Q: The target is a helix-turn-helix transcriptional regulator from Sphingomonadaceae, and the binder is a nanobody, numbered sequentially along the chain shown.

Target sequence: MNKVADFDKNAIFAEEALVVDVQIFLNTLMHEKGVSRSDLAKAMGVSRARISQLFSDECTNLTVRLFARAAYALGEKVELDCDHFRLVRERSLSKAMGKAENVWPLWKHVEEEGDKELDVYHDKLLVFLGCEEMEVAA

Starting binder, the first template: QVQLVESGGGLVRTGGSLRLSCAASGSNFGLAIFKWYRQAPGLQREWIATINVGGRVDYASSVEGRFTGSRENEETVYLYLNNLEPEDTAVYYCEVTILYLHETYWGQGTQVTVSS

The predicted pose of the binder on its target:
């Protein structure tokens, strides 16, 4: 009944749920690509024991850096998303084109280099947030 | 530098068979996925098969049962083309993706021509 205590319980549940989701995410990639835990350890330059800890029910030290490195070794660059950004993207798409076929993922780097990459990334963020409609005029 | 060389294409009669090879060099391919594609004149490039890191092969429905992919080692994959028909005439391409480097390379292709 204490609002602070309710927050803490719900936050802990969200923390544990995300850890499990990350473990499932990595296991699914490994299965689909045919990568064993030994393969992953070798690619990451870590021990088999370190990989076993990553997938343990008692995983207490899953860091963003470790997750990113594991996904990268599997050929994937992970992206952040949440309900808020998904909703904003849907609103911007509906306003700008109504039938746009491509929505650039939030935080995704453009494959171009240098100053062009930064400019395009910044423009896509503005479109995502609904600040710039000129880029979607097809 | 990575090189990817296809071979084994040629002219065969309807009902014939060929073995295509794809040999990769210039990197470590222990965590690499190979794919076979083909492109007939005037058509878009068509995915045919994926040979994953562990050697499991997934096939497009258009070739399943007639084509067989295999992985001899980390650097070499094959595509066995059986019961060939004129519609299988195309340039066949090998693609390799080195997972941990995020690099994808293509071969130059090998021509397969199936005569009536």
């Amino acid at each position: 009944m204490n609002k602070v205590a309710d927050f803490d319980k719900n936050a802990i549940f969200a923390e544990e749920a995300l850890v499990v989701d990350v473990q499932i995410f990595l296991n699914t990639l490994m299965h689909e690509k045919g990568v064993s835990r030994s393969d992953l350890a070798k690619a990451m330059g870590v021990s088999r024991a370190r990989i076993s800890q990553l997938f343990s029910d008692e995983c207490t030290n899953l860091t963003v850096r470790l997750f990113a490195r594991a996904a990268y070794a599997l050929g994937e660059k992970v992206e952040l998303d949440c309900d808020h950004f998904r909703l904003v993207r849907e609103r911007s798409l509906s306003k700008a084109m109504g039938k746009a076929e491509n929505v650039w993922p939030l935080w995704k780097h453009v494959e171009e280099e240098g100053d062009k990459e930064l400019d395009v990334y910044h423009d896509k963020l503005l479109v995502f947030l609904g600040c710039e409609e000129m880029e979607v005029a097809a | 530098q990575v090189q990817l060389v296809e071979s084994g294409g040629g002219l065969v009669r309807t009902g014939g068979s060929l073995r295509l090879s794809c040999a990769a060099s210039g990197s470590n391919f222990g965590l690499a996925i190979f794919k076979w594609y083909r492109q007939a004149p005037g058509l878009q490039r068509e995915w045919i098969a994926t040979i994953n890191v562990g050697g499991r092969v997934d096939y497009a429905s258009s070739v399943e049962g007639r084509f067989t992919g295999s992985r001899e080692n980390e650097e070499t994959v094959y595509l066995y083309l059986n019961n060939l028909e004129p519609e299988d005439t195309a340039v066949y391409y090998c693609e390799v993706t080195i997972l941990y480097l995020h690099e994808t390379y293509w071969g130059q292709g090998t021509q397969v021509t199936v005569s009536s």

Every structure here, and every verdict on binding, comes from computation and not from an experiment.

Evaluate the effect of R56K/L99F/Y100N on the affinity of the binder for the target. In the template, R56 in CDR2 hydrogen-bonds through its side chain to the backbone of target E32. In CDR3, L99 packs against target K33, L74 and G75, and Y100 against target A73.

A: Predicted affinity decreases, so the template stays. The model doesn't settle on a reliable placement for the new side chains. F99 may be too bulky for leucine's place, but with three substitutions made together, none can be singled out.

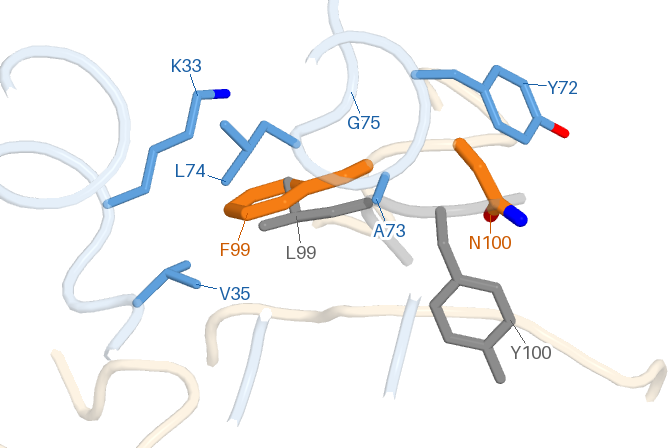
L99F and Y100N near target residues K33, L74, G75 and A73, with old side chains gray, new ones orange and target residues blue. The close-ups each come from a single predicted structure, whose polar contacts are dashed; only those that persist from model to model count as bonds in the text.

Q: Next round, G54F. G54, in CDR2, makes only slight contact with target K33 and G34. Tag the variant better, worse or tie.

A: Worse, by prediction; the template is unchanged. This substitution stands alone, so the loss belongs to it. Glycine has no side chain, and a large aromatic ring probably crowds this spot, though the variant's own contacts are too uncertain to confirm that.

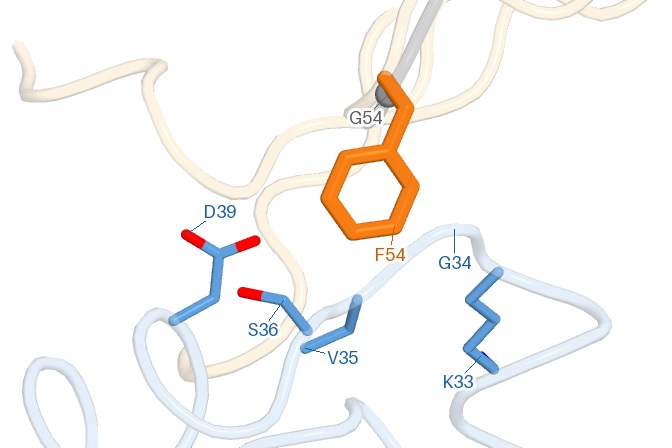
G54F laid onto the earlier design's pose, near target residues K33, G34 and V35.

Q: Does N52D weaken the interaction between the binder and the target? N52, also in CDR2, packs against target K33.

A: No, the interaction is predicted to be essentially unaffected, and the template keeps N52. D52 still packs against target K33 and also reaches G34. A negative charge beside a lysine might be expected to help, but no net gain is predicted, and the contacts don't explain why.

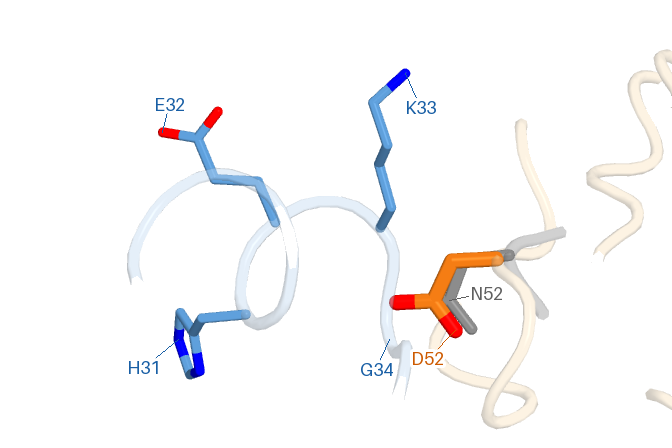
N52D near target residues E32, K33 and G34.

Q: Is the Y100F/H102N variant predicted to be the better binder here? Y100 packs against target A73. H102, also in CDR3, hydrogen-bonds through its side chain to the backbone of target Y72 and packs against Y72, G75, E76 and K77.

A: No, it is predicted worse, and the template stands. The new contacts can't be read with confidence. N102 is smaller than histidine and has no ring, so it may cover less of the target, but Y100F changed in the same round and the two effects can't be separated.

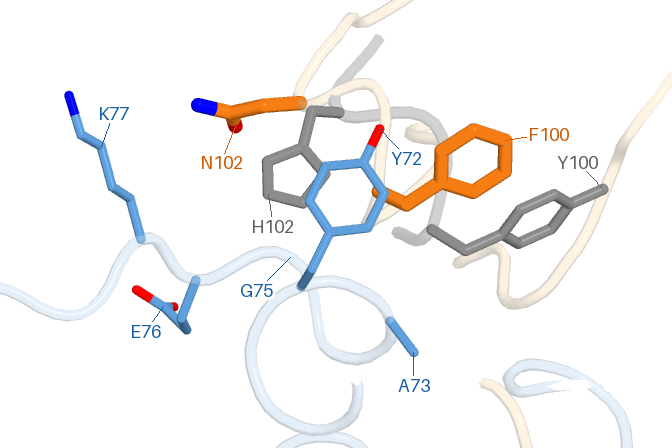
Y100F and H102N near target residues Y72, A73, G75, E76 and K77.

Q: In a hypothetical where the template acquires N52K/V53Q/L99V, which direction would binding move? N52 packs against target K33. V53 shares a backbone-to-backbone hydrogen bond with target K33 and packs against G34 and V35. L99 packs against target K33, L74 and G75.

A: Downward, most likely, according to the prediction; the template is kept. No dependable contacts emerge for the three new residues. K52 would bring a positive charge towards target K33, a plausible source of repulsion, but the round doesn't isolate it.

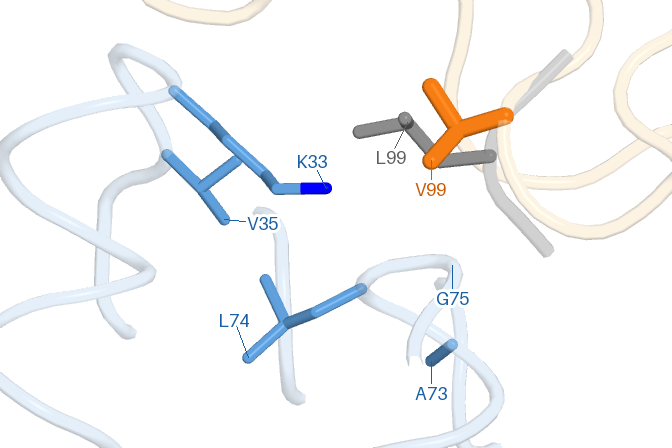
L99V near target residues K33, L74 and G75.

Q: Evaluate the effect of V53S/L99F/H102G on affinity. The template still has V53 bonded to the backbone of target K33, L99 packed against K33, L74 and G75, and H102 on the stretch from Y72 to K77.

A: Affinity is predicted to decrease, and the template holds. The variant's contacts are unresolved. G102 has no side chain with which to replace histidine's hydrogen bond, which probably costs something, but how the loss divides among the three is unknown.

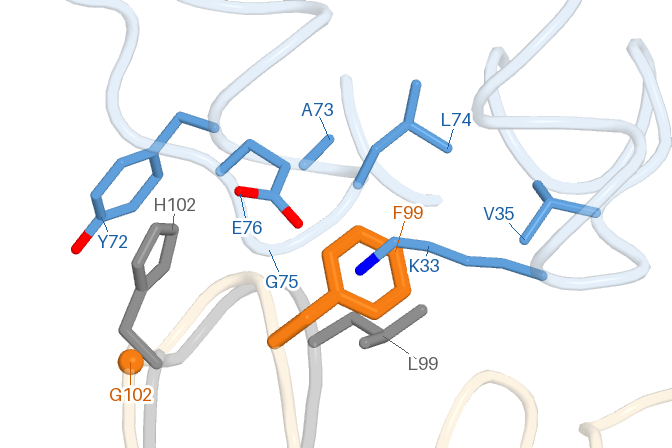
L99F and H102G laid onto the earlier design's pose, near target residues K33, Y72, L74, G75 and E76.

Q: Now L99F/H102G, leaving V53 alone. The old contacts are the same: L99 with target K33, L74 and G75, and H102 with Y72, G75, E76 and K77. Better, worse or tie?

A: Worse, again by prediction, with no change of template. So a loss appears even without V53S. The likely reasons are the missing histidine side chain, the bulkier residue at 99, or both; the uncertain pose can't decide between them.

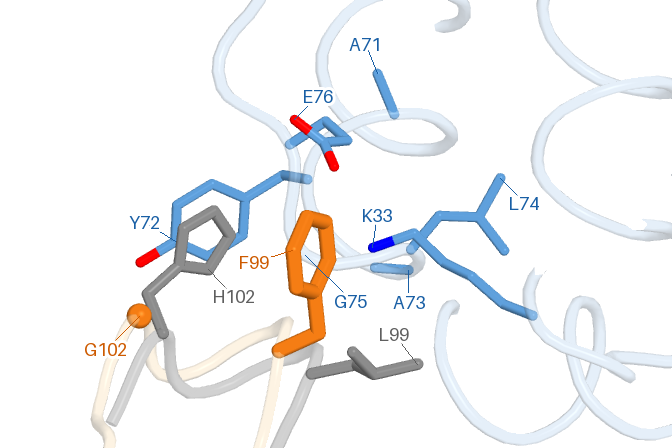
L99F and H102G laid onto the earlier design's pose, near target residues K33, Y72, L74, G75 and E76.

Q: Does Y100E weaken the interaction? Y100 packs against target A73.

A: No, the interaction is predicted to tighten, and Y100E joins the template. E100 still packs against target A73 and now shares a backbone-to-backbone hydrogen bond with it. Elsewhere, the N52 side chain gains a hydrogen bond to the backbone of target E32. These two added bonds are the likely reason; the glutamate's charged group has no modelled partner of its own.

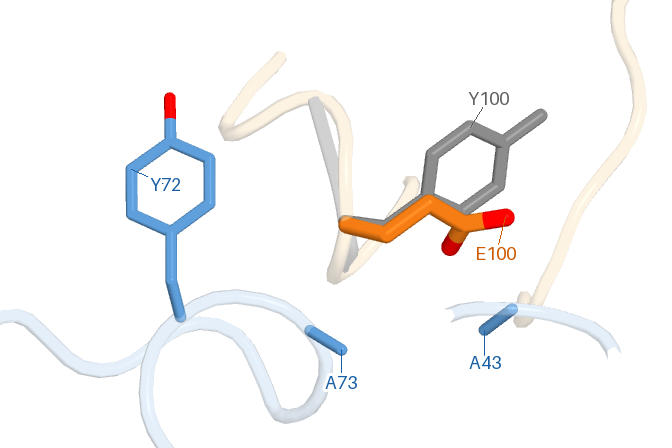
Y100E near target residues A43, Y72 and A73.

Q: Is the L31Y/I33Y/G54R variant predicted to be the better binder? In CDR1, L31 packs against target V35, D39 and A43, and I33 against target K33. G54 now shares a backbone-to-backbone hydrogen bond with target G34.

A: No, it is predicted far worse, so the template with E100 remains. The model gives no trustworthy contacts for the new residues. All three are larger than what they replace, so crowding is a fair guess, but the blame can't be divided.

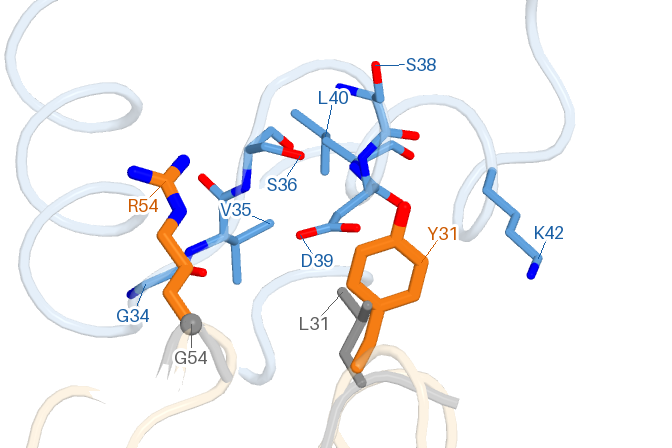
L31Y and G54R laid onto the earlier design's pose, near target residues G34, V35, D39 and K42.

Q: Suppose the template acquires G30F/E100D. Which direction would binding move? G30, in CDR1, has no steady contact with the target. E100 packs against target A73 and bonds to its backbone.

A: Upward, most likely, by prediction, and both substitutions are carried forward. F30 packs against target D39, K42 and A43. D100 keeps its packing on A73 but not the backbone bond, and L31 loses touch with A43. The new aromatic contact probably outweighs those losses, though E100D's own share isn't isolated.

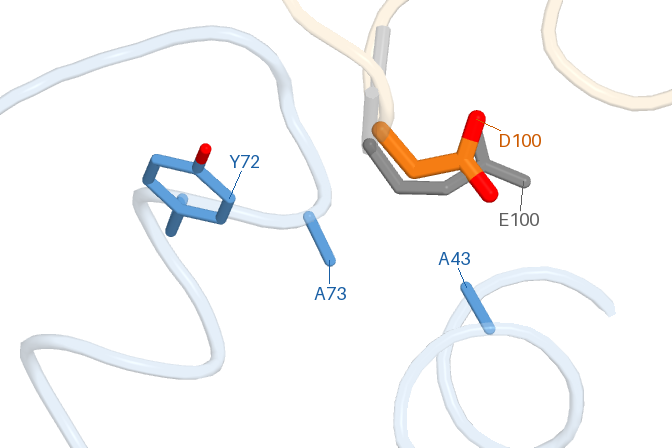
E100D near target residues A43, Y72 and A73.

Q: Evaluate the effect of L99G on affinity. L99 packs against target K33, L74 and G75.

A: Predicted affinity decreases sharply, and the template stays. This substitution is alone, so the large loss is its own. Glycine removes the whole greasy side chain, probably leaving that packing unfilled, although the variant's pose is unclear.

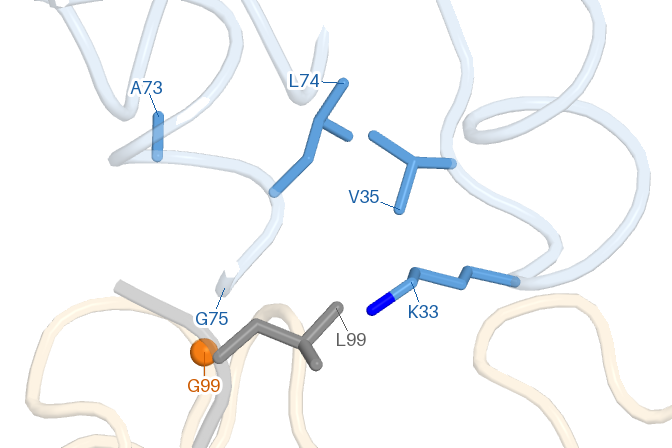
L99G laid onto the earlier design's pose, near target residues K33, L74 and G75.

Q: Tag L31F/I33R better, worse or tie. L31 now packs against target V35 only, and I33 against target K33.

A: Worse, and by a wide margin in the prediction; the template is retained. No firm contacts can be given for either new residue. R33 would set a positive charge near target K33, which probably hurts, but L31F may contribute too.

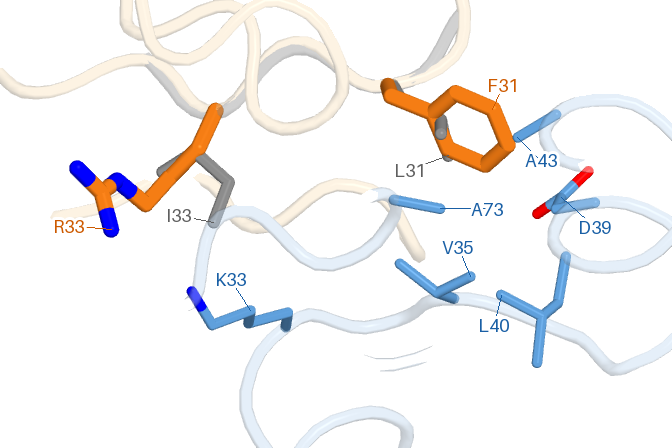
L31F and I33R laid onto the earlier design's pose, near target residues K33, V35, D39 and A43.

Q: Does F30T/D100F/H102G weaken the interaction? F30 packs against target D39, K42 and A43, D100 against A73, and H102 against Y72, G75, E76 and K77, with its side-chain hydrogen bond to the backbone of Y72.

A: Yes, it is predicted to weaken the interaction greatly, and the template is untouched. The new contacts are unresolved. T30 and G102 are both smaller than the residues they replace, so lost packing is likely, but the three effects remain entangled.

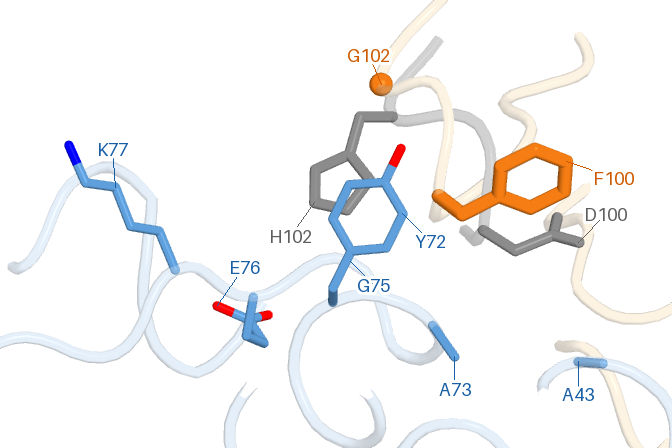
D100F and H102G near target residues A43, Y72, A73, G75, E76 and K77.

Q: Is the L31M/G54S/D58T variant predicted to be the better binder? L31 packs against target V35. G54 shares a backbone-to-backbone hydrogen bond with target G34. D58, in CDR2, has no steady target contact.

A: Yes, predicted better, and all three enter the template. M31 packs against target V35, D39 and A43. S54 keeps the backbone bond and also packs against G34. T58 still touches nothing steadily. D100 gains contact with A43, while R56 loses its packing on E32. Methionine's long, flexible side chain may account for the wider contact at 31, but the gain can't be assigned to one substitution.

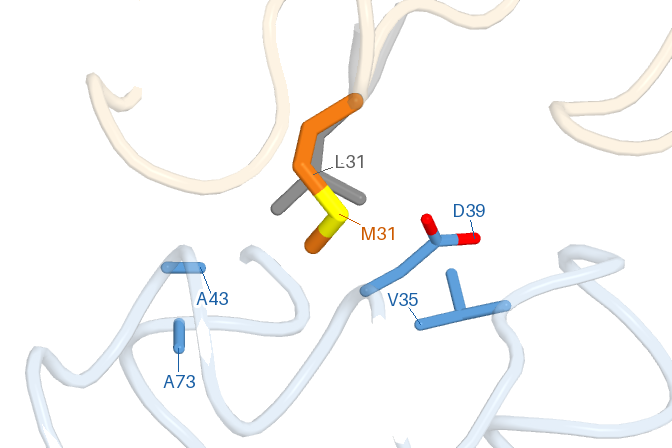
L31M near target residues V35, D39, A43 and A73.

Q: If the template acquires I33F, which direction would binding move? I33 packs against target K33.

A: Downward, most likely, by prediction, so I33 stays. F33 has no steady contact with the target. The larger, flat ring is probably a poorer fit than isoleucine, and here the substitution is isolated.

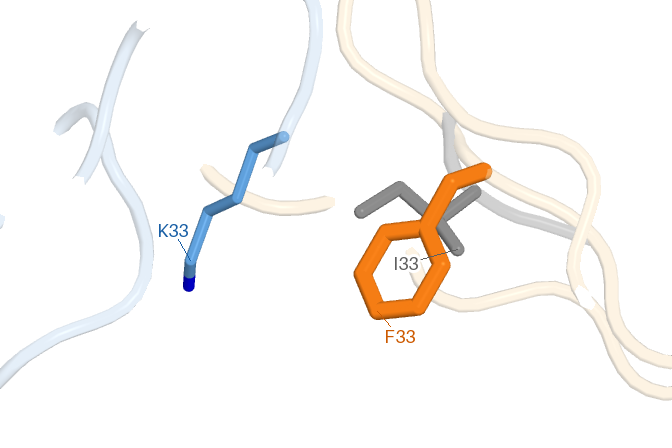
I33F near target residue K33.

Q: Which design is the overall best?

A: The template set by L31M/G54S/D58T, which also carries G30F and D100. It is predicted to bind far better than the starting binder, and its modelled interface is held with moderate confidence.

Best design: QVQLVESGGGLVRTGGSLRLSCAASGSNFFMAIFKWYRQAPGLQREWIATINVSGRVTYASSVEGRFTGSRENEETVYLYLNNLEPEDTAVYYCEVTILDLHETYWGQGTQVTVSS

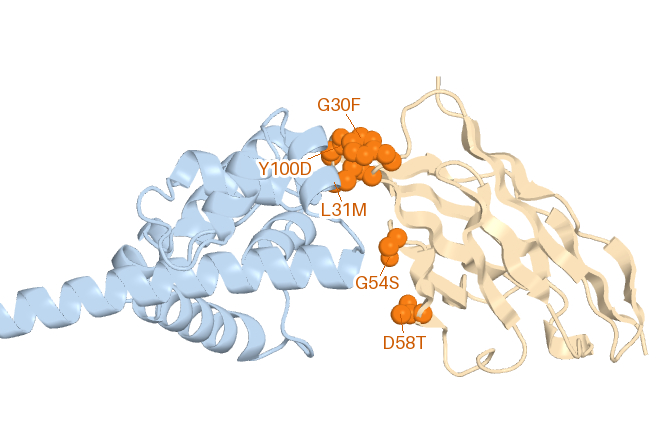
The whole final complex, with the target pale blue, the binder pale orange and the side chains that differ from the start as orange spheres.

Q: What does this target want from a binder?

A: The predictions favor three patches of contact. Around target K33 to V35, keep I33: phenylalanine alone is worse there, and tyrosine and arginine fail in company. At 54, stay small; glycine and serine both appear in successful templates, while phenylalanine alone is worse. N52 and D52 are about equal. V53 and R56 supply hydrogen bonds to the target backbone, and their replacements fail only in groups, so their individual importance is unproven.

Along target Y72 to K77, L99 has the clearest support: glycine alone is far worse, and valine and phenylalanine fail alongside other changes. H102 is worth keeping, though its replacements were never tested alone. At 100, an acid is favored: glutamate helps alone, and aspartate comes in with a gain shared with F30.

Against target D39 to A43, F30 and M31 add packing, each within a favorable group. Avoid bulk at 54, avoid trading away L99 or I33, and be wary of extra positive charge near target K33, a caution that rests on grouped substitutions only.